# Nanobody mutations against cyclic pyranopterin monophosphate synthase

The target, bacterial cyclic pyranopterin monophosphate synthase: MQTQMIDVGAKETTRREATASGAIRMKPETAQMTQSATLPKGNALETARVAAILAAKNTPQIIPLCHPLLLSGVDCDFEIDLENGVITATASVRCSGQTGVEMEALTAVSAALLTIYDMTKGVDETLEIENIVLRKKTGGKSGDFVRV

The starting nanobody: EVQLVESGGGLVQPGGSLRLSCAASGFTFSLYSMYWVRQAPGKGLEWVATILAGNGPTYYVDSVKGRFTISRDNAKKSLYLQMNSLRAEDTAVYYCARGNLIVRSSGSLTFRSDYRGQGTLVTVSS

Backbone model:
């Protein structure tokens, strides 16, 4: 069996966007500390946002068969559910290119959640990263994808 | 079951004051950011004010800053909106809502509502 990178040289350059999400489950108290930026290591959400941006830009270094892309935008938002102790990261990535940016969005979310994990592990032994999924993808010739 | 019940609306003259209350039940009130939205006759919903979970900071739409004050009493599971210097443009049905904080990439804060009360009517008229 042979691993190979897909040739995209004949594909049309279009405006492409992808959105991914994932969650980290924690104790409600840990989520409160994260929201108020009172963790020992500092502001986890700000740090995680930066990590998401860097990871999106470095995706070919992590995911071996991804093409290098010039990204035109990366956003990462966090929703904090204090009662259930869940923080949801949602990343959107945009480019003009010949292939989609879904791996960039997934990698961004993954890095954001790992960063939150690292910054909360000193006060919480129950952490779980879960439900990292592609939510939406647009601009490809095969049509749009929207997860329900 | 989650319930949010607004009260305190009524008819008031321009320049007057009203205090709206929202009684919450069925959830851990102190863990939710709370907010007021309003709907003027024939218009869409407009966000008015937010108070973050716990005893957190408050935020207001520009048109009510300096006139309205949002507050909460976590022990009584109650949310309040003190409305001073009322104007005809404040006429609306006011809804109490709860939600989760969303921290945006821009650095701004937004909120996702999952429950909203039945509303209380405020009419500002001579």
């Amino acid at each position: 069996m042979q691993t190979q990178m897909i040739d995209v040289g004949a594909k049309e350059t279009t405006r492409r966007e992808a959105t991914a999400s994932g969650a980290i489950r924690m104790k409600p108290e840990t989520a409160q500390m994260t929201q108020s930026a009172t963790l020992p290591k500092g502001n986890a959400l700000e740090t995680a946002r930066v990590a998401a941006i860097l990871a999106a830009k470095n995706t070919p270094q992590i995911i071996p068969l991804c093409h290098p892309l010039l990204l035109s935008g990366v956003d990462c938002d966090f929703e904090i559910d204090l009662e259930n102790g869940v923080i949801t990261a949602t990343a959107s990535v945009r480019c003009s290119g010949q292939t989609g940016v879904e791996m960039e969005a997934l990698t961004a979310v993954s890095a954001a959640l790992l960063t939150i994990y690292d910054m909360t592990k000193g006060v919480d032994e129950t952490l779980e990263i879960e439900n990292i999924v592609l939510r939406k993808k647009t601009g490809g010739k095969s049509g749009d994808f929207v997860r329900v | 079951e989650v319930q949010l019940v607004e009260s305190g609306g009524g008819l008031v003259q321009p320049g007057g004051s009203l205090r709206l209350s929202c009684a919450a039940s069925g959830f851990t009130f102190s863990l939710y950011s709370m907010y007021w939205v309003r709907q003027a006759p024939g218009k869409g919903l407009e966000w008015v004010a937010t108070i973050l979970a716990g005893n957190g900071p408050t935020y207001y739409v520009d048109s009510v800053k300096g006139r309205f004050t949002i507050s909460r009493d976590n022990a009584k599971k109650s949310l309040y909106l003190q409305m001073n210097s009322l104007r005809a443009e404040d006429t609306a049905v006011y809804y109490c809502a709860r939600g989760n904080l969303i921290v945006r990439s821009s650095g701004s804060l937004t909120f996702r509502s999952d429950y909203r009360g039945q509303g209380t009517l405020v009419t500002v008229s001579s």

The site combines the target's strand from Val74 to Asp81 with helical residues including Gln32, Gln35, Leu82 and Glu83. The nanobody's third binding loop, CDR3, pairs with the strand through backbone hydrogen bonds, while CDR1 starts beside target Leu82 and Glu83. Numbering is sequential along each chain and follows no antibody scheme.

All structures and binding changes here are computed, not measured experimentally. Each mutant is compared with the parent sequence, the best design so far, and mutations are always in the nanobody.

## Mutant 1

What happens with phenylalanine in place of Asn100 and lysine in place of Arg112?

Prediction: The mutant scores far below the parent sequence and is dropped. In the parent, both CDR3 residues hold target Glu79, Asn100 by a hydrogen bond and Arg112 by a salt bridge. Phenylalanine cannot make that hydrogen bond, which may contribute, but the mutant has no reliable pose to inspect.

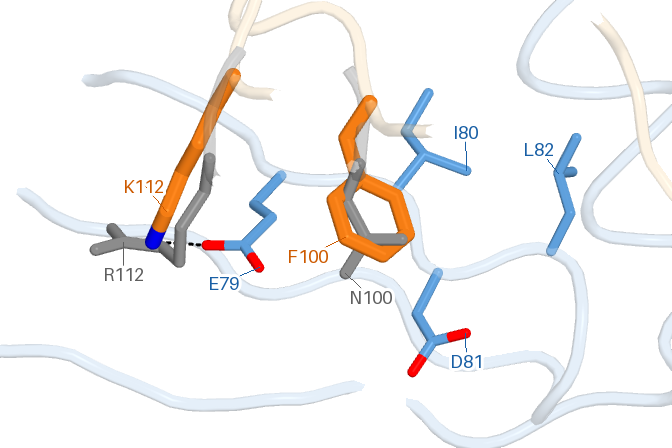
Phe100 and Lys112 near target Glu79 to Leu82, with old side chains gray, new ones orange and target residues blue. Each close-up shows one of several predicted models, with close polar atoms joined by dashes; the text follows the consensus of the predictions, so the two can differ.

## Mutant 2

How does the nanobody fare with tryptophan in place of Phe27 and tyrosine in place of Arg104?

Prediction: It is predicted to bind much worse. Phe27 in CDR1 only grazes target Glu83, whereas Arg104 in CDR3 forms a salt bridge with target Asp77. Losing that charge pairing is a plausible cost, though the mutant's placement is uncertain and neither mutation is isolated.

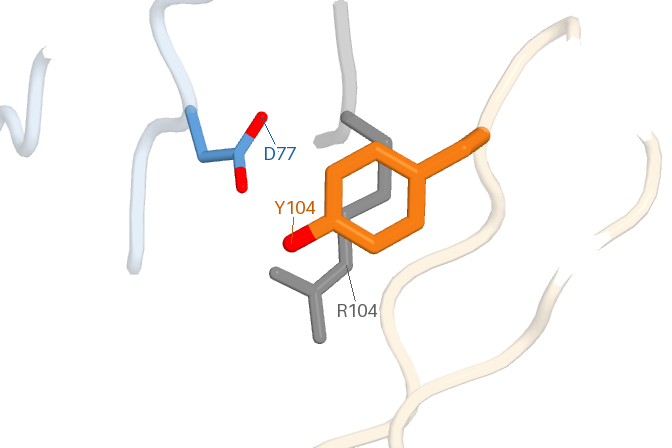
Tyrosine in place of Arg104, overlaid on the parent's pose beside target Asp77.

## Mutant 3

What follows from arginine in place of Thr28 and histidine in place of Ala53?

Prediction: The predicted effect is strongly negative. Thr28 in CDR1 hydrogen-bonds to target Glu83, and Ala53 in CDR2 lightly brushes target Gln35 and Leu82. The larger replacements might crowd the interface, but no dependable complex emerges to show this.

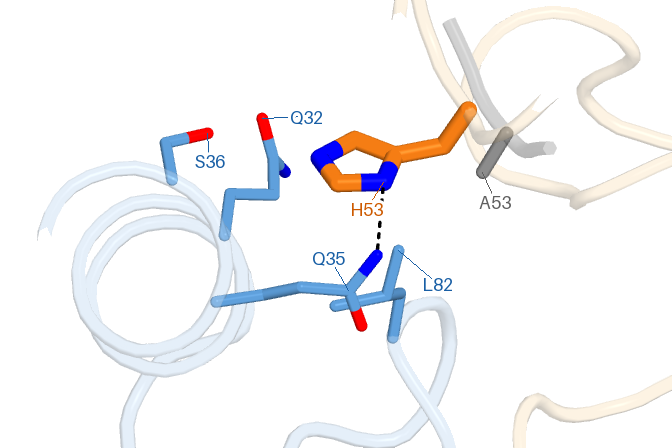
Histidine in place of Ala53, near target Gln32, Gln35, Ser36 and Leu82.

## Mutant 4

What does asparagine in place of Gly56 do?

Prediction: The mutant scores about level with the parent sequence, which is retained. Neither residue at this CDR2 position touches the target consistently. Elsewhere, Thr28 loses a hydrogen bond to target Glu83 at no evident cost.

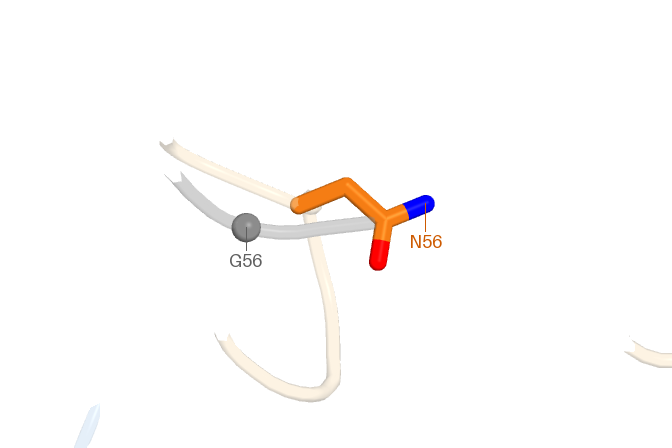
Asparagine in place of Gly56, with no target residue close enough to draw.

## Mutant 5

What about isoleucine in place of Leu31 and valine in place of Leu101?

Prediction: This is a far poorer predicted binder. In the parent, Leu31 rests against target Leu82 and Glu83, while Leu101 meets target Gln35 and Ile80 and pairs with the latter's backbone. Both replacements branch closer to the backbone and may fit less well, but the mutant cannot be placed with confidence.

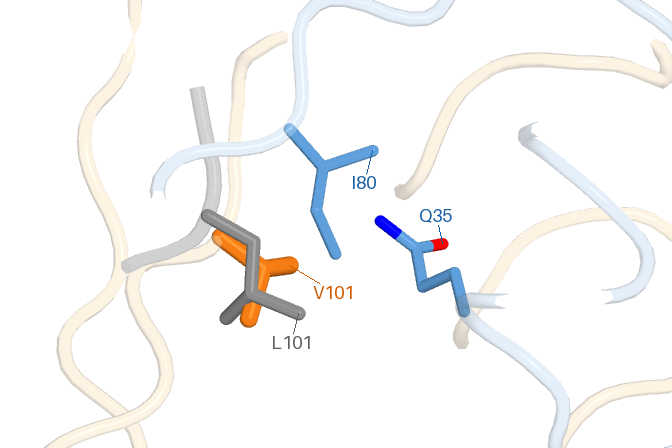
Valine in place of Leu101, near target Gln35 and Ile80.

## Mutant 6

How does arginine in place of Asn100 compare?

Prediction: It is expected to reduce affinity. Arginine makes salt bridges with target Glu79 and Asp81, but gives up asparagine's close fit against target Ile80. Ser105 gains a hydrogen bond to target Asp77, while Thr28 loses one to target Glu83. A compact fit may matter more here than complementary charge.

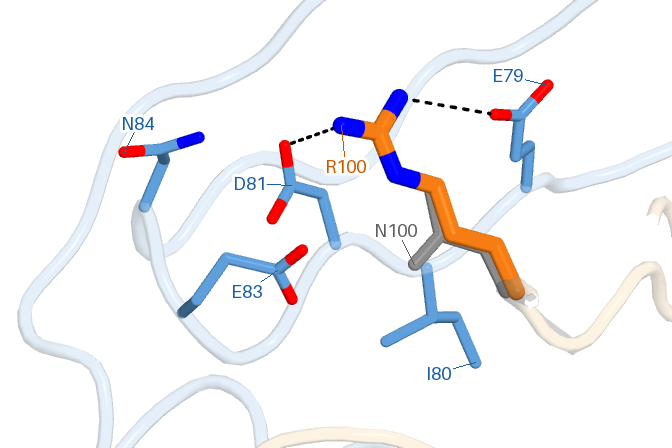
Arginine in place of Asn100, near target Glu79, Ile80 and Asp81.

## Mutant 7

What comes of isoleucine in place of Leu101 and phenylalanine in place of Arg104?

Prediction: The pair scores far below the parent sequence, still the starting nanobody. It reshapes the side chain beside target Gln35 and removes the charge that pairs with target Asp77. Either could be responsible, and there is no trustworthy pose to consult.

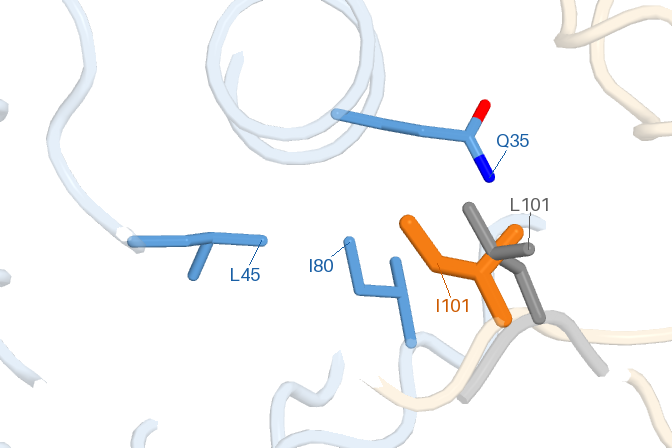
Isoleucine in place of Leu101, near target Gln35, Leu45 and Ile80.

## Mutant 8

What happens with asparagine in place of both Ser33 and Gly56?

Prediction: The mutant is predicted to bind better and becomes the parent sequence. Ser33 in CDR1 has no lasting contact, but the longer asparagine hydrogen-bonds to target Gln35. Leu31 shifts from target Leu82 to Pro28, and Thr28 loses a hydrogen bond to target Glu83. Asn56 makes no steady contact and is neutral alone, so Asn33 is the likely source of the gain.

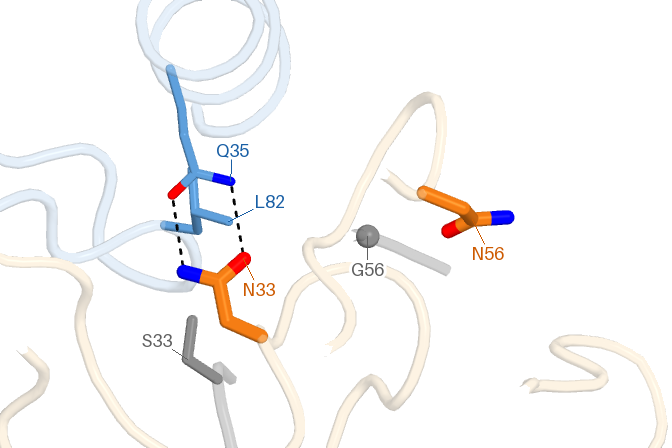
Asparagine in place of Ser33 and Gly56, shown with target Gln35 and Leu82.

## Mutant 9

What does serine in place of Tyr32 do?

Prediction: The predicted effect is positive, and the mutation is carried forward. Tyrosine lies against target Glu83 and hydrogen-bonds to it, whereas serine has no stable contact. Nanobody Arg98 now forms a salt bridge with that glutamate, suggesting that removing the ring makes room for a charged partner. The gain comes despite Leu31 and Leu101 losing their packing against target Pro28 and Ile80, respectively.

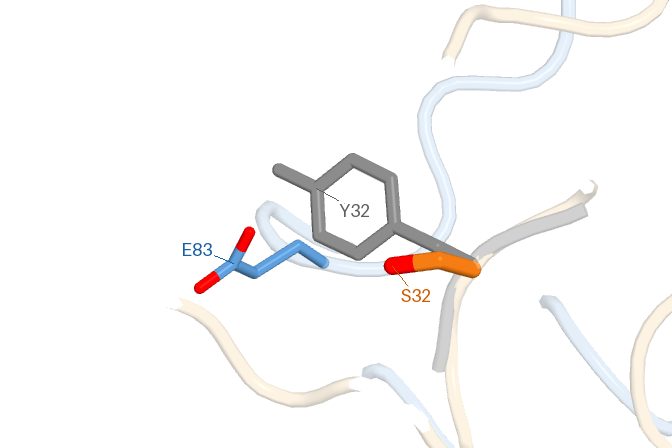
Serine in place of Tyr32, near target Glu83.

## Mutant 10

How does the nanobody fare with tyrosine in place of Asn100?

Prediction: It is predicted to bind far worse. Tyrosine still touches target Glu79 and Asp81, but the hydrogen bond to Glu79 and the contact with target Ile80 disappear. Arg112 also sits less snugly against that glutamate, although Ser105 gains a hydrogen bond to target Asp77. As with arginine, bulk appears ill suited here.

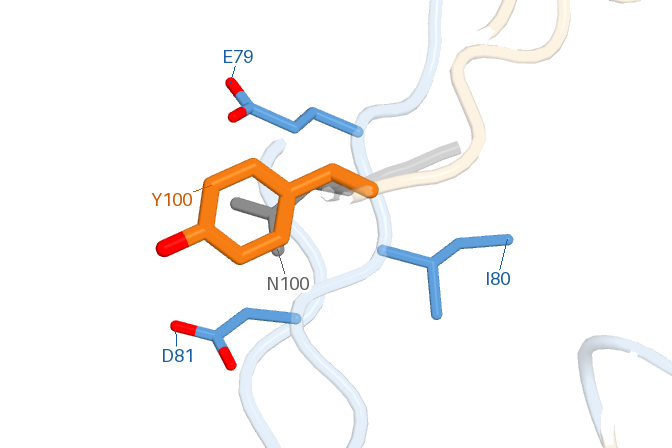
Tyrosine in place of Asn100, near target Glu79, Ile80 and Asp81.

## Mutant 11

What follows from alanine in place of Ser108 and isoleucine in place of Ser113?

Prediction: The pair is expected to enhance affinity, and both join the parent sequence. Neither CDR3 position engages the target steadily before or after, so contacts do not explain the gain. An effect on loop shape is possible.

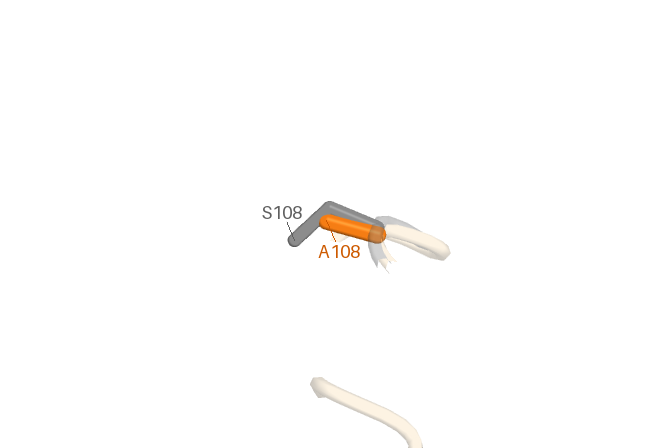
Alanine in place of Ser108, with no target residue close enough to draw.

## Mutant 12

What about serine in place of Ala53 and alanine in place of Gly54?

Prediction: Predicted binding is essentially unchanged, and the parent sequence stays. The original CDR2 residues only skim the target's helix. Ser53 now hydrogen-bonds to target Gln32 and Ala54 leans against it, yet these additions bring no net benefit.

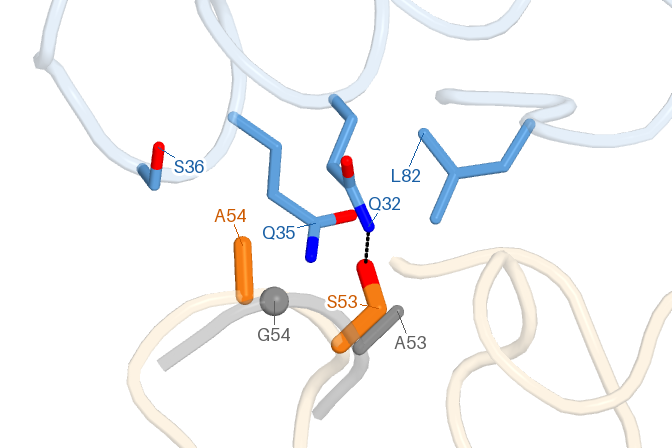
The new Ser53 and Ala54, near target Gln32, Gln35, Ser36 and Leu82.

## Mutant 13

What comes of asparagine in place of Phe27 and arginine in place of Gly54?

Prediction: The result is a poorer predicted binder. Where glycine merely grazes target Gln32, arginine lies along target Gln32, Met33 and Ser36, with a salt bridge to target Glu29 and a hydrogen bond to target Thr38. Position 27 loses its faint contact with target Glu83. The contacts do not explain the decline, though Phe27 may help support CDR1 from within.

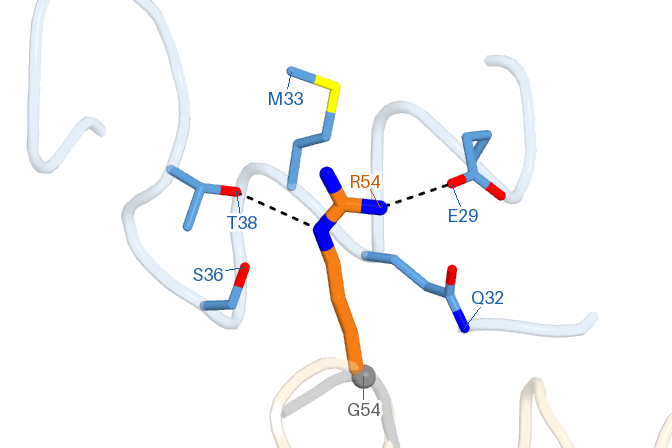
Arginine in place of Gly54, near target Glu29, Gln32, Met33, Ser36 and Thr38.

## Mutant 14

What happens with lysine in place of Arg98 and threonine in place of Leu101?

Prediction: The mutant scores below the parent sequence. Lysine preserves the salt bridge with target Glu83. Threonine keeps the backbone bond to target Ile80 but loses leucine's contact with target Gln35, one possible cause. In CDR1, Leu31 loses the contact it makes with target Gln32 in this parent, and Thr28 gains a backbone hydrogen bond to target Glu83.

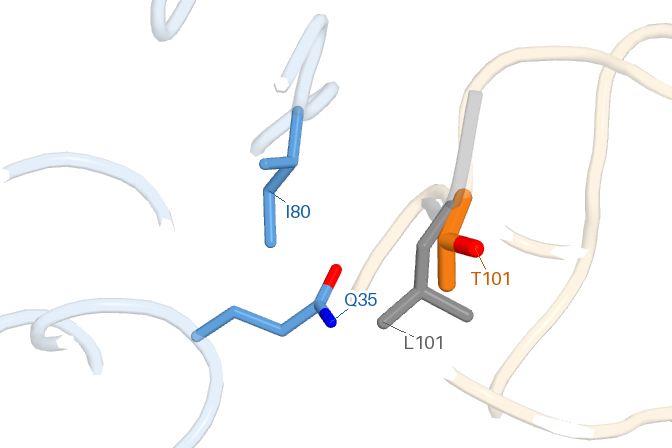
Threonine in place of Leu101, near target Gln35 and Ile80.

## Mutant 15

How do isoleucine in place of Leu52 and leucine in place of Val103 compare?

Prediction: They are expected to reduce affinity sharply. Ile52 in CDR2 meets target Gln35 more closely than leucine does, and Leu103 reaches target Leu45 while retaining the backbone bond to target Phe78. Ser105 also gains a hydrogen bond to target Asp77. These added contacts leave the loss unexplained.

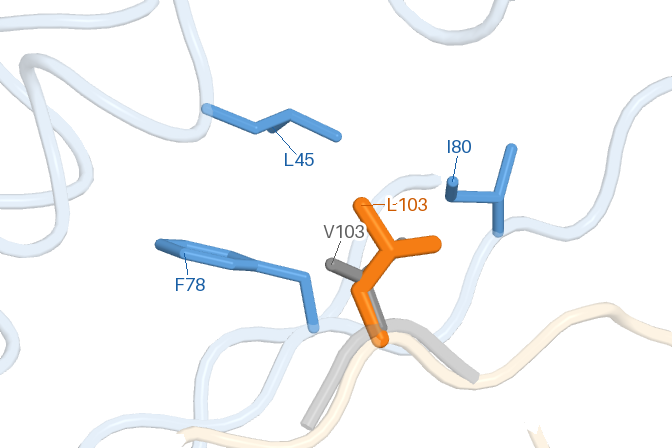
Leucine in place of Val103, near target Leu45, Phe78 and Ile80.

## Mutant 16

What does methionine in place of both Leu101 and Ile102 do?

Prediction: The predicted effect is negative. Position 101 still meets target Gln35 and the Ile80 backbone, and position 102 still touches target Glu79. Thr28 gains hydrogen bonds and packing with target Glu83, while Leu31 loses its hold on target Gln32. Flexible methionines may cost more to fix in place for the same contacts.

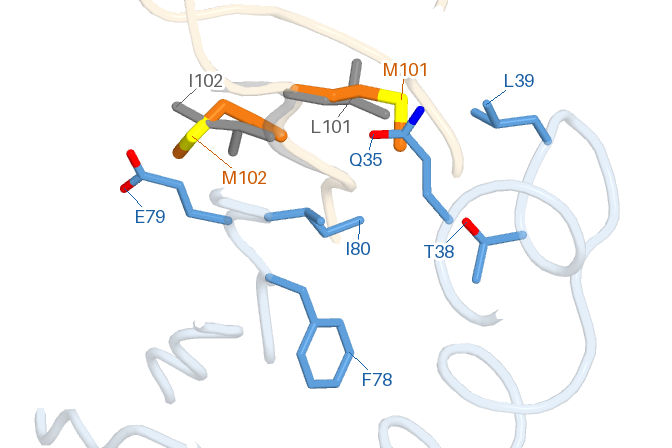
The new Met101 and Met102, near target Gln35, Phe78, Glu79 and Ile80.

## Mutant 17

What follows from serine in place of Asn33?

Prediction: This reversion is predicted to bind worse and is not kept. The hydrogen bond to target Gln35 gives way to a glancing touch, and Leu31 loses contact with target Gln32. Renewed bonds between Thr28 and target Glu83 do not compensate. As a single mutation, this isolates the predicted benefit of Asn33.

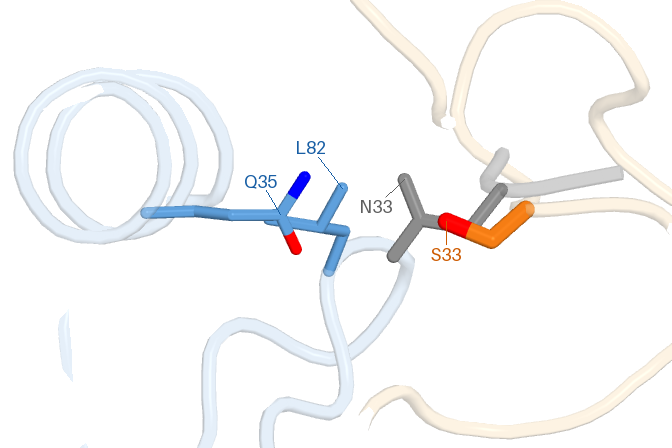
Serine in place of Asn33, near target Gln35 and Leu82.

## The best design

Mutant 11 is the best overall, scoring far above the starting nanobody with a confidently modelled interface. It carries Ser32, Asn33, Asn56, Ala108 and Ile113.

Its sequence: EVQLVESGGGLVQPGGSLRLSCAASGFTFSLSNMYWVRQAPGKGLEWVATILAGNNPTYYVDSVKGRFTISRDNAKKSLYLQMNSLRAEDTAVYYCARGNLIVRSSGALTFRIDYRGQGTLVTVSS

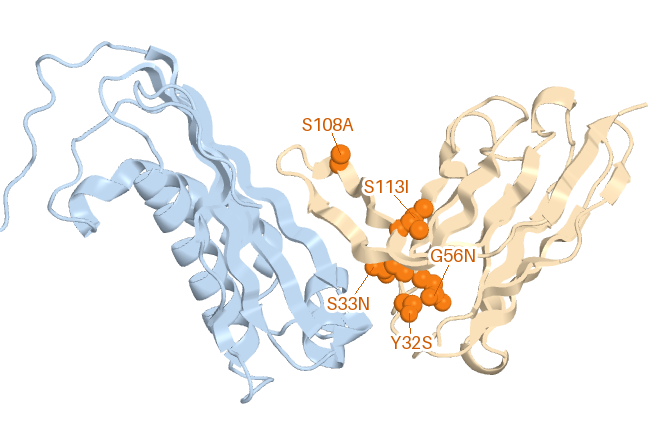
The whole final complex, with the target pale blue, the nanobody pale orange and the changed side chains as orange spheres.

## What this target wants

The predictions favor a CDR3 that pairs with the target's strand: the backbones of Leu101 and Val103 bond to target Ile80 and Phe78, and Ser105 bonds to target Cys76 and Asp77. Arg104, Arg112 and Arg98 supply positive partners for target Asp77, Glu79 and Glu83, respectively.

They also favor compact amides at nanobody positions 100 and 33, hydrogen-bonding to target Glu79 and Gln35, and a small residue at 32, which seems to let Arg98 reach its partner. Ala108 and Ile113 help as a pair, for reasons the contacts do not reveal.

The predictions argue against bulky residues at 100, even positively charged ones. Hydrophobic Leu101, Ile102 and Val103 and charged Arg104 look best retained: every mutant altering them scores lower, although each carries two mutations. Extra contacts alone, including those from CDR2, do not ensure better predicted binding.